# Mutating a minibinder against a DUF4440 domain-containing protein

The target was a DUF4440 domain-containing protein from Alphaproteobacteria.

Target sequence: MRGAAASLRSALLCVFVCGAFHSALAHSPGVDDQDQAAAHEVEAFREFVKRAVDAKDIHALRILYADSFTHTHGSGRMDGKDTRIVSVMAGEPLIENAPADDIRFRVHGEHTIIVTGRSPILNTKENKTYQFRWMAVYVKQGQDWKLAASQATRLP

Starting binder: KVIKENGKLIIYAKGKNKKDELQKAFDEDEEFKKYEDQIFKIVDESSKDPNVELFNFQVDEDGEAYLDIFIENPNGTIKQKRIKLKKKK

A model of the two together, with the target as the first chain:
């Protein structure tokens, strides 16, 4: 019973963490269990994207970005998938994955999540920090999440 | 394959017809044309290394031109080497 109890306690620890998390989110207004699961998948996906950029893992990034991906700059200039990936690997800020406040996940079924946030971004040339409002759109294709679009606008 | 977008030129080292696509991109852009000899030379020489994945050419807002070379390391990570270019004419 001790071996089974230790295995059960490990399983209960996993379930307790998952259960406490589900319980807290289940009591949040406007969020159901399926929406919370999708949001957590996209949170993990967002971390994968950030880590792939930091490692300059172009092969991973080509998988994580949708083929139709676009990034829209505040000027209205639009980068396609390859241009965006190369730009952020070369040191352009990954604004939509920077530390953020006012971050919101908007779930539209099982396969689409829109994330918005506000992030301080250092402009190294000016040595000044500007606030950016950003949006990122995530779509699930089969079993895999993809980054489908992003946009960032510098706030006044 | 060669992609020209938003003031950048992305050149895949193993792309079919890379030379012709690159020439077309220079013929279509007066600013890029000023750097074509340097870029062709570096791309030709660097592409002999099978670990070179792609190049990124850009002119920044201060008018400085760079060619980035992205090279795969044995562990699968990417190393970036940046070469400053000089305008001709």
């Amino acid at each position: 019973m001790r071996g089974a109890a230790a295995s059960l306690r490990s399983a209960l620890l996993c379930v307790f963490v998952c259960g406490a998390f589900h319980s807290a989110l289940a009591h949040s207004p406007g969020v159901d269990d399926q929406d919370q699961a999708a949001a957590h998948e996209v949170e993990a996906f967002r971390e994968f994207v950030k880590r792939a950029v930091d490692a300059k893992d172009i092969h991973a990034l080509r998988i994580l970005y949708a083929d139709s991906f676009t990034h829209t700059h505040g000027s209205g200039r639009m980068d396609g998938k390859d241009t965006r990936i190369v730009s952020v690997m070369a040191g352009e800020p990954l604004i939509e994955n920077a530390p953020a406040d006012d971050i919101r996940f908007r779930v539209h079924g099982e396969h689409t999540i829109i994330v918005t946030g506000r992030s301080p971004i250092l402009n190294t040339k000016e040595n000044k920090t500007y606030q950016f409002r950003w949006m990122a759109v995530y779509v699930k294709q089969g079993q895999d999440w993809k980054l489908a679009a992003s946009q960032a606008t510098r706030l006044p | 394959k060669v992609i020209k977008e938003n003031g950048k030129l992305i050149i895949y080292a193993k792309g079919k017809n890379k030379k012709d696509e690159l020439q077309k991109a220079f013929d279509e852009d007066e600013e890029f044309k000023k750097y074509e000899d340097q870029i062709f030379k570096i791309v030709d020489e660097s592409s002999k290394d099978p670990n070179v994945e792609l190049f990124n050419f850009q002119v920044d807002e201060d008018g400085e031109a760079y060619l980035d070379i992205f090279i795969e390391n044995p562990n699968g990570t990417i190393k970036q080497k940046r070469i400053k270019l000089k305008k001709k004419k």

All structures and binding effects here came from a prediction model, so they are presumably sensible estimates, but none was measured.

## Mutant 1: I3T/Y12F

The binder's Ile3, on its first strand, rested against target Asp82. Tyr12, on the second strand, lay against target Arg62 and Asp82 and hydrogen-bonded to both. Predicted binding was greatly improved, and this mutant became the current lead.

Thr3 kept the contact with Asp82 and added a hydrogen bond to it. Phe12 gave up the tyrosine's hydrogen bonds but stayed against Arg62 and Asp82, and also reached target Ile58. Elsewhere, binder Glu53 met Ile58, and binder Leu54 and Ile78 met target Met89. Binder Glu5 no longer sat close to the like charge of target Asp79, while binder Lys8 lost its links to target Ser87 and Glu92.

In effect, the hydroxyl serving Asp82 moved from position 12 to position 3, which may have let the ring settle against a hydrophobic neighbor. The gain could not be assigned to either mutation alone.

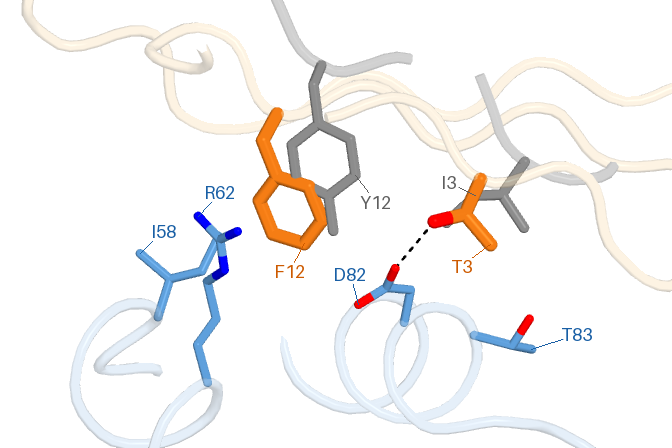
I3T/Y12F beside target Ile58, Arg62, Asp82 and Thr83, with old side chains in gray, new ones in orange and target residues in blue. These views use one predicted model apiece and draw its polar contacts as dashes; a bond that most other predictions lack is treated as absent in the text.

## Mutant 2: F12I/L54G

In the current lead, Phe12 touched target Ile58, Arg62 and Asp82, while Leu54, on the third strand, touched target Ile58, Val86 and Met89. The pair of mutations sharply reduced predicted binding.

The model could not place this binder with confidence, so its contacts were unknown. Isoleucine lacks the broad face of a ring, and glycine has no side chain and tends to destabilize strands. Either change could have undermined the hydrophobic contact.

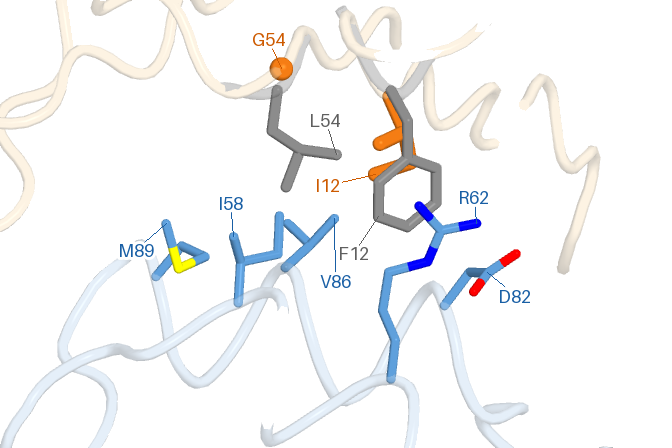
F12I/L54G laid onto the current lead's pose, with target Ile58, Arg62, Asp82, Val86 and Met89.

## Mutant 3: E5D/G76E

Binder Glu5, on the first strand, hydrogen-bonded to target Thr83 and the backbone of Gly80. Binder Gly76, on the fifth strand, only grazed target Ala55. Predicted binding was reduced by a wide margin.

Asp5 retained both hydrogen bonds, and Glu76 found no stable partner on the target, so the contacts did not explain the loss. The shorter acid might have been strained, or the binder's fold might have needed glycine at 76.

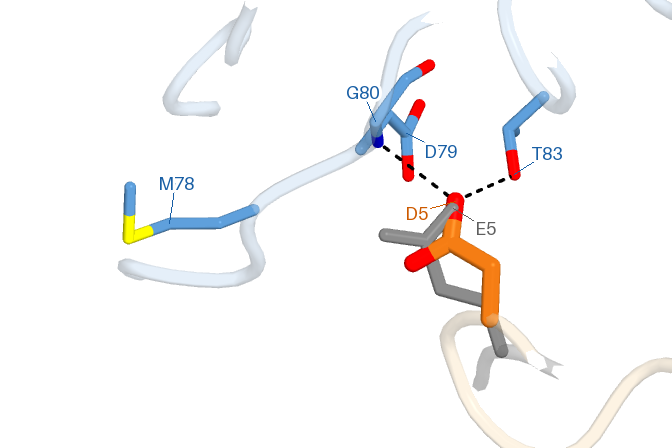
E5D near target Met78, Asp79, Gly80 and Thr83.

## Mutant 4: K1L/F70R

The binder's N-terminal Lys1 formed a salt bridge with target Asp82, and Phe70, on the fourth strand, leaned on target Met89 and Ala90. With both replaced, predicted binding was greatly reduced.

No reliable pose emerged. Leucine cannot form a salt bridge, and arginine would bring a charge to a nonpolar patch, so both mutations were plausible causes.

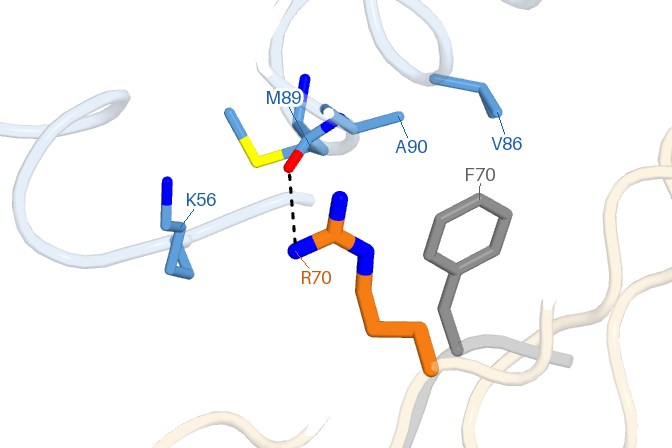
F70R with target Lys56, Val86, Met89 and Ala90.

## Mutant 5: F12L/N75A

Binder Phe12 lay against target Ile58, Arg62 and Asp82, whereas Asn75, in a binder loop, had no consistent target contact. The result was a steep reduction in predicted binding.

The binder's placement was uncertain. Leucine preserves hydrophobicity but not flatness, which suggested that position 12 needed an aromatic shape. Losing Asn75 could also have disturbed its loop.

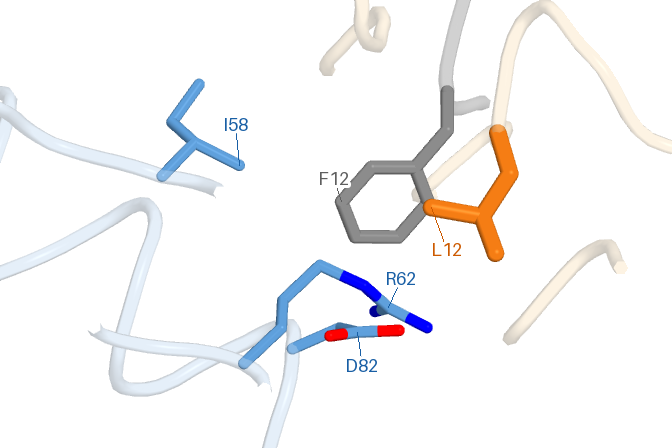
F12L beside target Ile58, Arg62 and Asp82.

## Mutant 6: K1M/T3I

Both of these binder residues engaged target Asp82, Lys1 through a salt bridge and Thr3 through a hydrogen bond and close contact. Predicted binding was reduced, and the current lead stayed in place.

Met1 merely brushed target Arg62 and Asp82, and the restored Ile3 touched Asp82 without a hydrogen bond. Binder Ile10 lost contact with Asp82, and Phe12 with both Asp82 and target Ile58. Binder Lys8 regained target Ser87 and Glu92, and binder Glu53 hydrogen-bonded to target His59, but these gains evidently did not compensate. The acidic Asp82 seemed to prefer polar partners here, although the two mutations' shares were not separated.

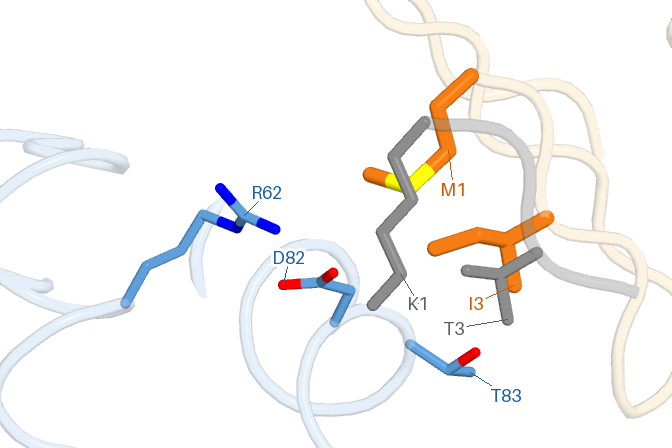
K1M/T3I with target Arg62, Asp82 and Thr83.

## Mutant 7: E5N/E72K

Binder Glu5 held target Thr83 and the Gly80 backbone by hydrogen bonds, while Glu72, on the fourth strand, made no lasting target contact. This mutant showed heavily reduced predicted binding.

It had no trustworthy pose. Asparagine is shorter than glutamate and neutral, and may have held that site less well. The charge reversal at 72 could have acted indirectly.

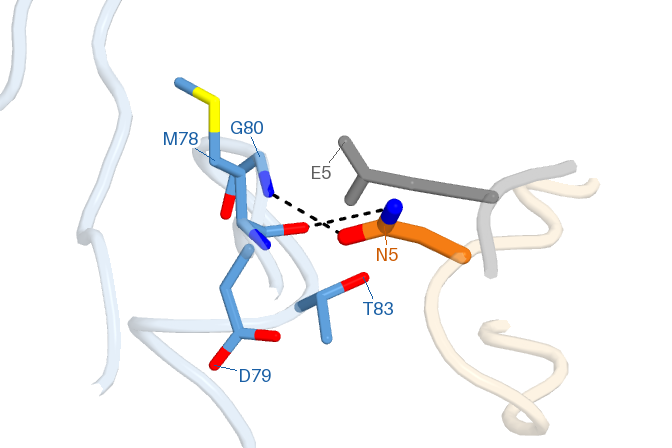
E5N near target Met78, Asp79, Gly80 and Thr83.

## Mutant 8: N6W/E72Y

Asn6, in the loop after the binder's first strand, touched target Arg77 and hydrogen-bonded to Asp79 and the Met78 backbone. Binder Glu72 had no regular partner on the target. Predicted binding was much reduced.

The model settled on no convincing arrangement. A small amide suits the polar edge of a target strand, and bulky tryptophan probably could not reproduce its hydrogen bonds. An effect of Tyr72 remained possible.

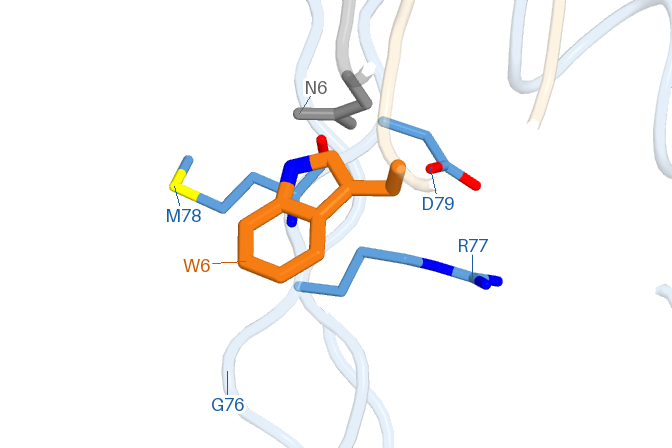
N6W beside target Gly76, Arg77, Met78 and Asp79.

## Mutant 9: L54G/I78M

Binder Leu54 contacted target Ile58, Val86 and Met89, and Ile78, on the fifth strand, contacted target Lys56 and Met89. A large reduction in predicted binding followed.

The pose was again uncertain. Both mutants carrying Gly54 had fared badly, consistent with a need for hydrophobic bulk there. Methionine at 78 was the milder change, but it was not tested alone.

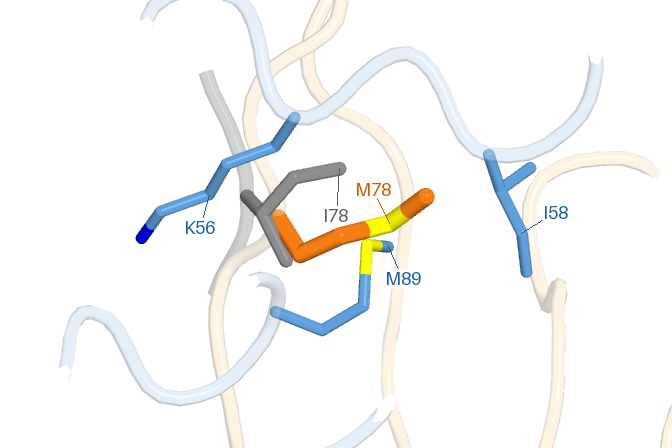
I78M laid onto the current lead's pose, with target Lys56, Ile58 and Met89.

## Mutant 10: F12E/G76D

Binder Phe12 sat against target Ile58, Arg62 and Asp82, and binder Gly76 lay at the fringe of target Ala55. Introducing the two acids strongly reduced predicted binding.

No dependable pose was found. Glu12 might in principle have paired with Arg62, but it would also have approached the negative Asp82 and offered Ile58 little. Replacing Gly76 may have added to the damage.

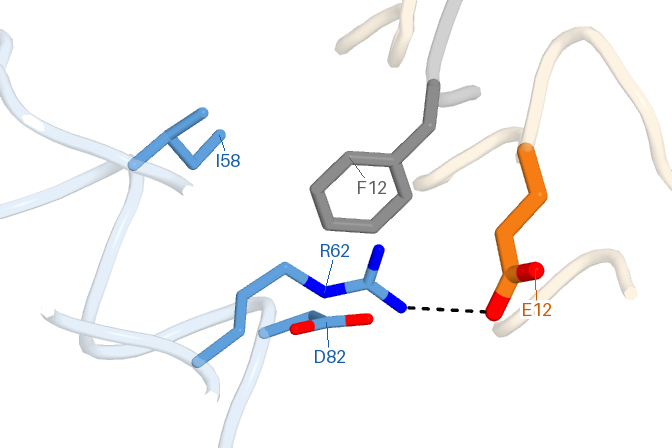
F12E with target Ile58, Arg62 and Asp82.

## Mutant 11: D44E/L85I

Neither Asp44, in the binder's second helix, nor Leu85, in a loop near its C-terminus, made steady contact with the target. Predicted binding was improved, and this mutant became the current lead.

Glu44 and Ile85 of the binder likewise stayed off the target, so contacts offered no explanation. Glutamate generally suits helices better than aspartate, and a steadier fold was one possibility, but the credit belonged to the pair.

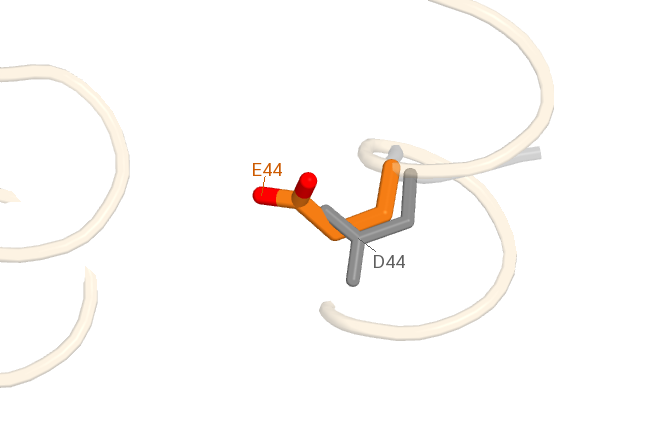
D44E, with no target residue close enough to be drawn.

## Mutant 12: E5N/E53T

In the new lead, Glu5 still hydrogen-bonded to target Gly80 and Thr83, and Glu53, on the third strand, rested on target Ile58. Predicted binding was markedly reduced.

The binder could not be docked with confidence. Asn5 had now accompanied a large loss with two different partners, which cast suspicion on it, though the shorter Thr53 might also have fallen short of Ile58.

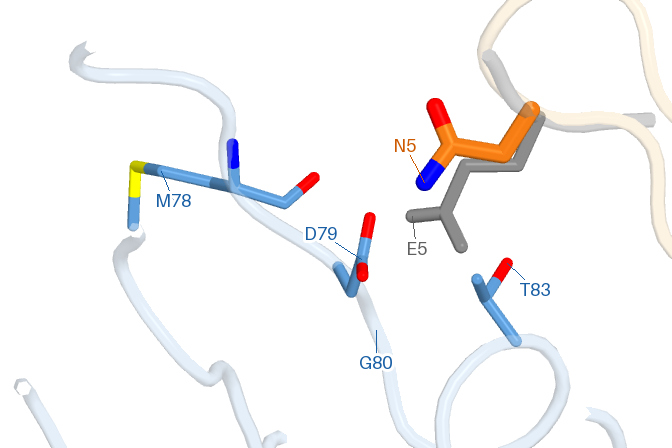
E5N laid onto the current lead's pose, with target Met78, Asp79, Gly80 and Thr83.

## Mutant 13: L54I/F70L

Binder Leu54 covered target Ile58, Val86 and Met89, and binder Phe70 met target Met89 and Ala90. These mutations left predicted binding severely reduced.

No credible pose remained. Both replacements were hydrophobic, but isoleucine branches closer to the backbone than leucine, and leucine is smaller than phenylalanine. This patch therefore appeared to select for shape as well as greasiness, at one position or both.

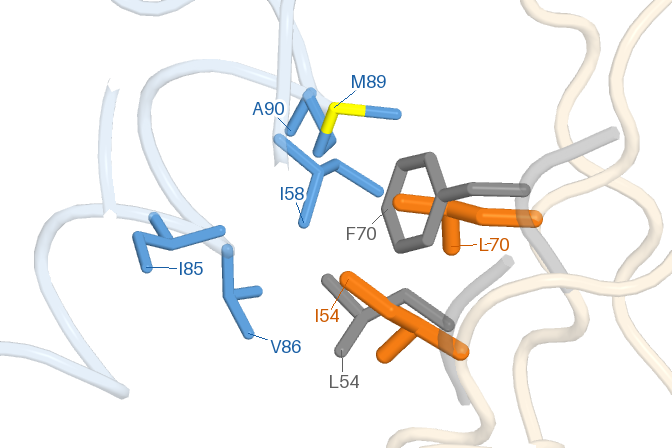
L54I/F70L with target Ile58, Ile85, Val86, Met89 and Ala90.

## Mutant 14: E5T/I10F

Binder Glu5 bonded to target Gly80 and Thr83, while Ile10, on the second strand, nestled against target Asp82, Thr83 and Val86. Here predicted binding was far reduced.

The model gave no firm placement. Threonine probably lacked glutamate's reach, and a phenyl ring may have been too large for the space against the target helix.

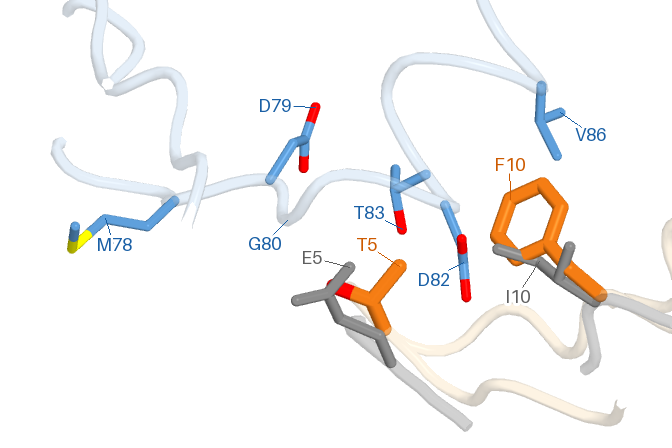
E5T/I10F laid onto the current lead's pose, with target Met78, Asp79, Gly80, Asp82, Thr83 and Val86.

## Mutant 15: E5D/I10T

Binder Glu5 supplied hydrogen bonds to target Gly80 and Thr83, and binder Ile10 filled the space beside target Asp82, Thr83 and Val86. The reduction in predicted binding was large.

The pose was unresolved. Threonine keeps isoleucine's branching but is smaller and polar, a likely poor match for Val86. Asp5 had kept its hydrogen bonds in mutant 3, yet that mutant also fared badly, so either mutation could have contributed.

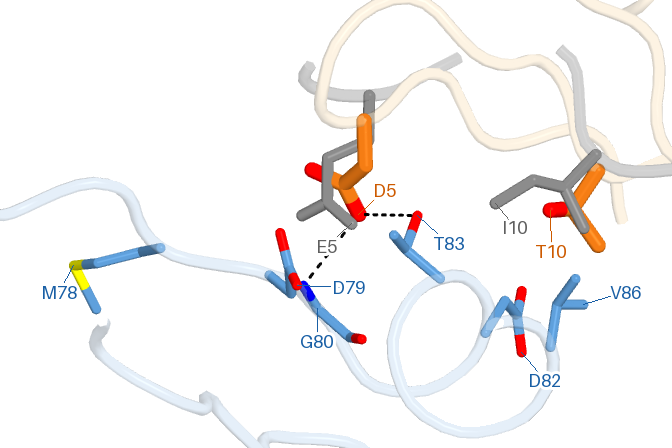
E5D/I10T with target Met78, Asp79, Gly80, Asp82, Thr83 and Val86.

## What this target wants from a binder

The best design was mutant 11, carrying I3T/Y12F/D44E/L85I. Its modelled interface was confident, and its predicted binding was greatly improved over the start.

Final sequence: KVTKENGKLIIFAKGKNKKDELQKAFDEDEEFKKYEDQIFKIVEESSKDPNVELFNFQVDEDGEAYLDIFIENPNGTIKQKRIKIKKKK

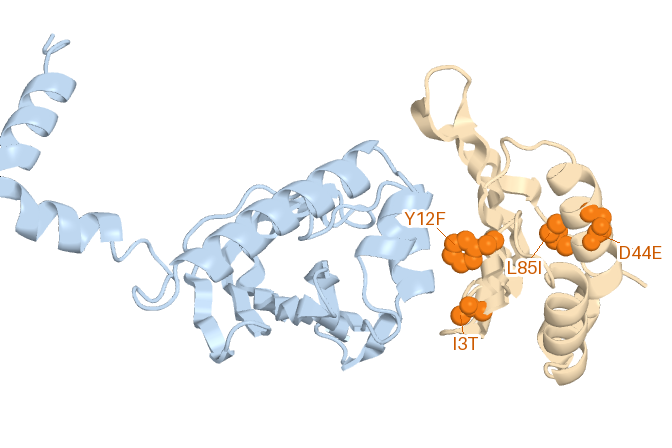
The whole final complex, with the target in pale blue, the binder in pale orange and side chains that differ from the start as orange spheres.

The predictions favored a closely fitted hydrophobic surface over target Ile58, Val86, Met89 and Ala90. The binder supplied it with phenylalanines at 12 and 70, leucine at 54 and isoleucines at 10 and 78, flanked by Glu53 and Asn56.

Beside that surface, they favored polar partners for the target's polar groups: Lys1 and Thr3 for Asp82, the long Glu5 for Gly80 and Thr83, and the compact Asn6 for the Arg77 to Asp79 strand.

Because mutations always came in pairs, the preference at any one position remained an inference. With that caution, the predictions argued against losing the ring at 12 or 70, reshaping 10 or 54, shortening Glu5, enlarging Asn6, putting an acid at 76, or leaving Asp82 with only nonpolar neighbors.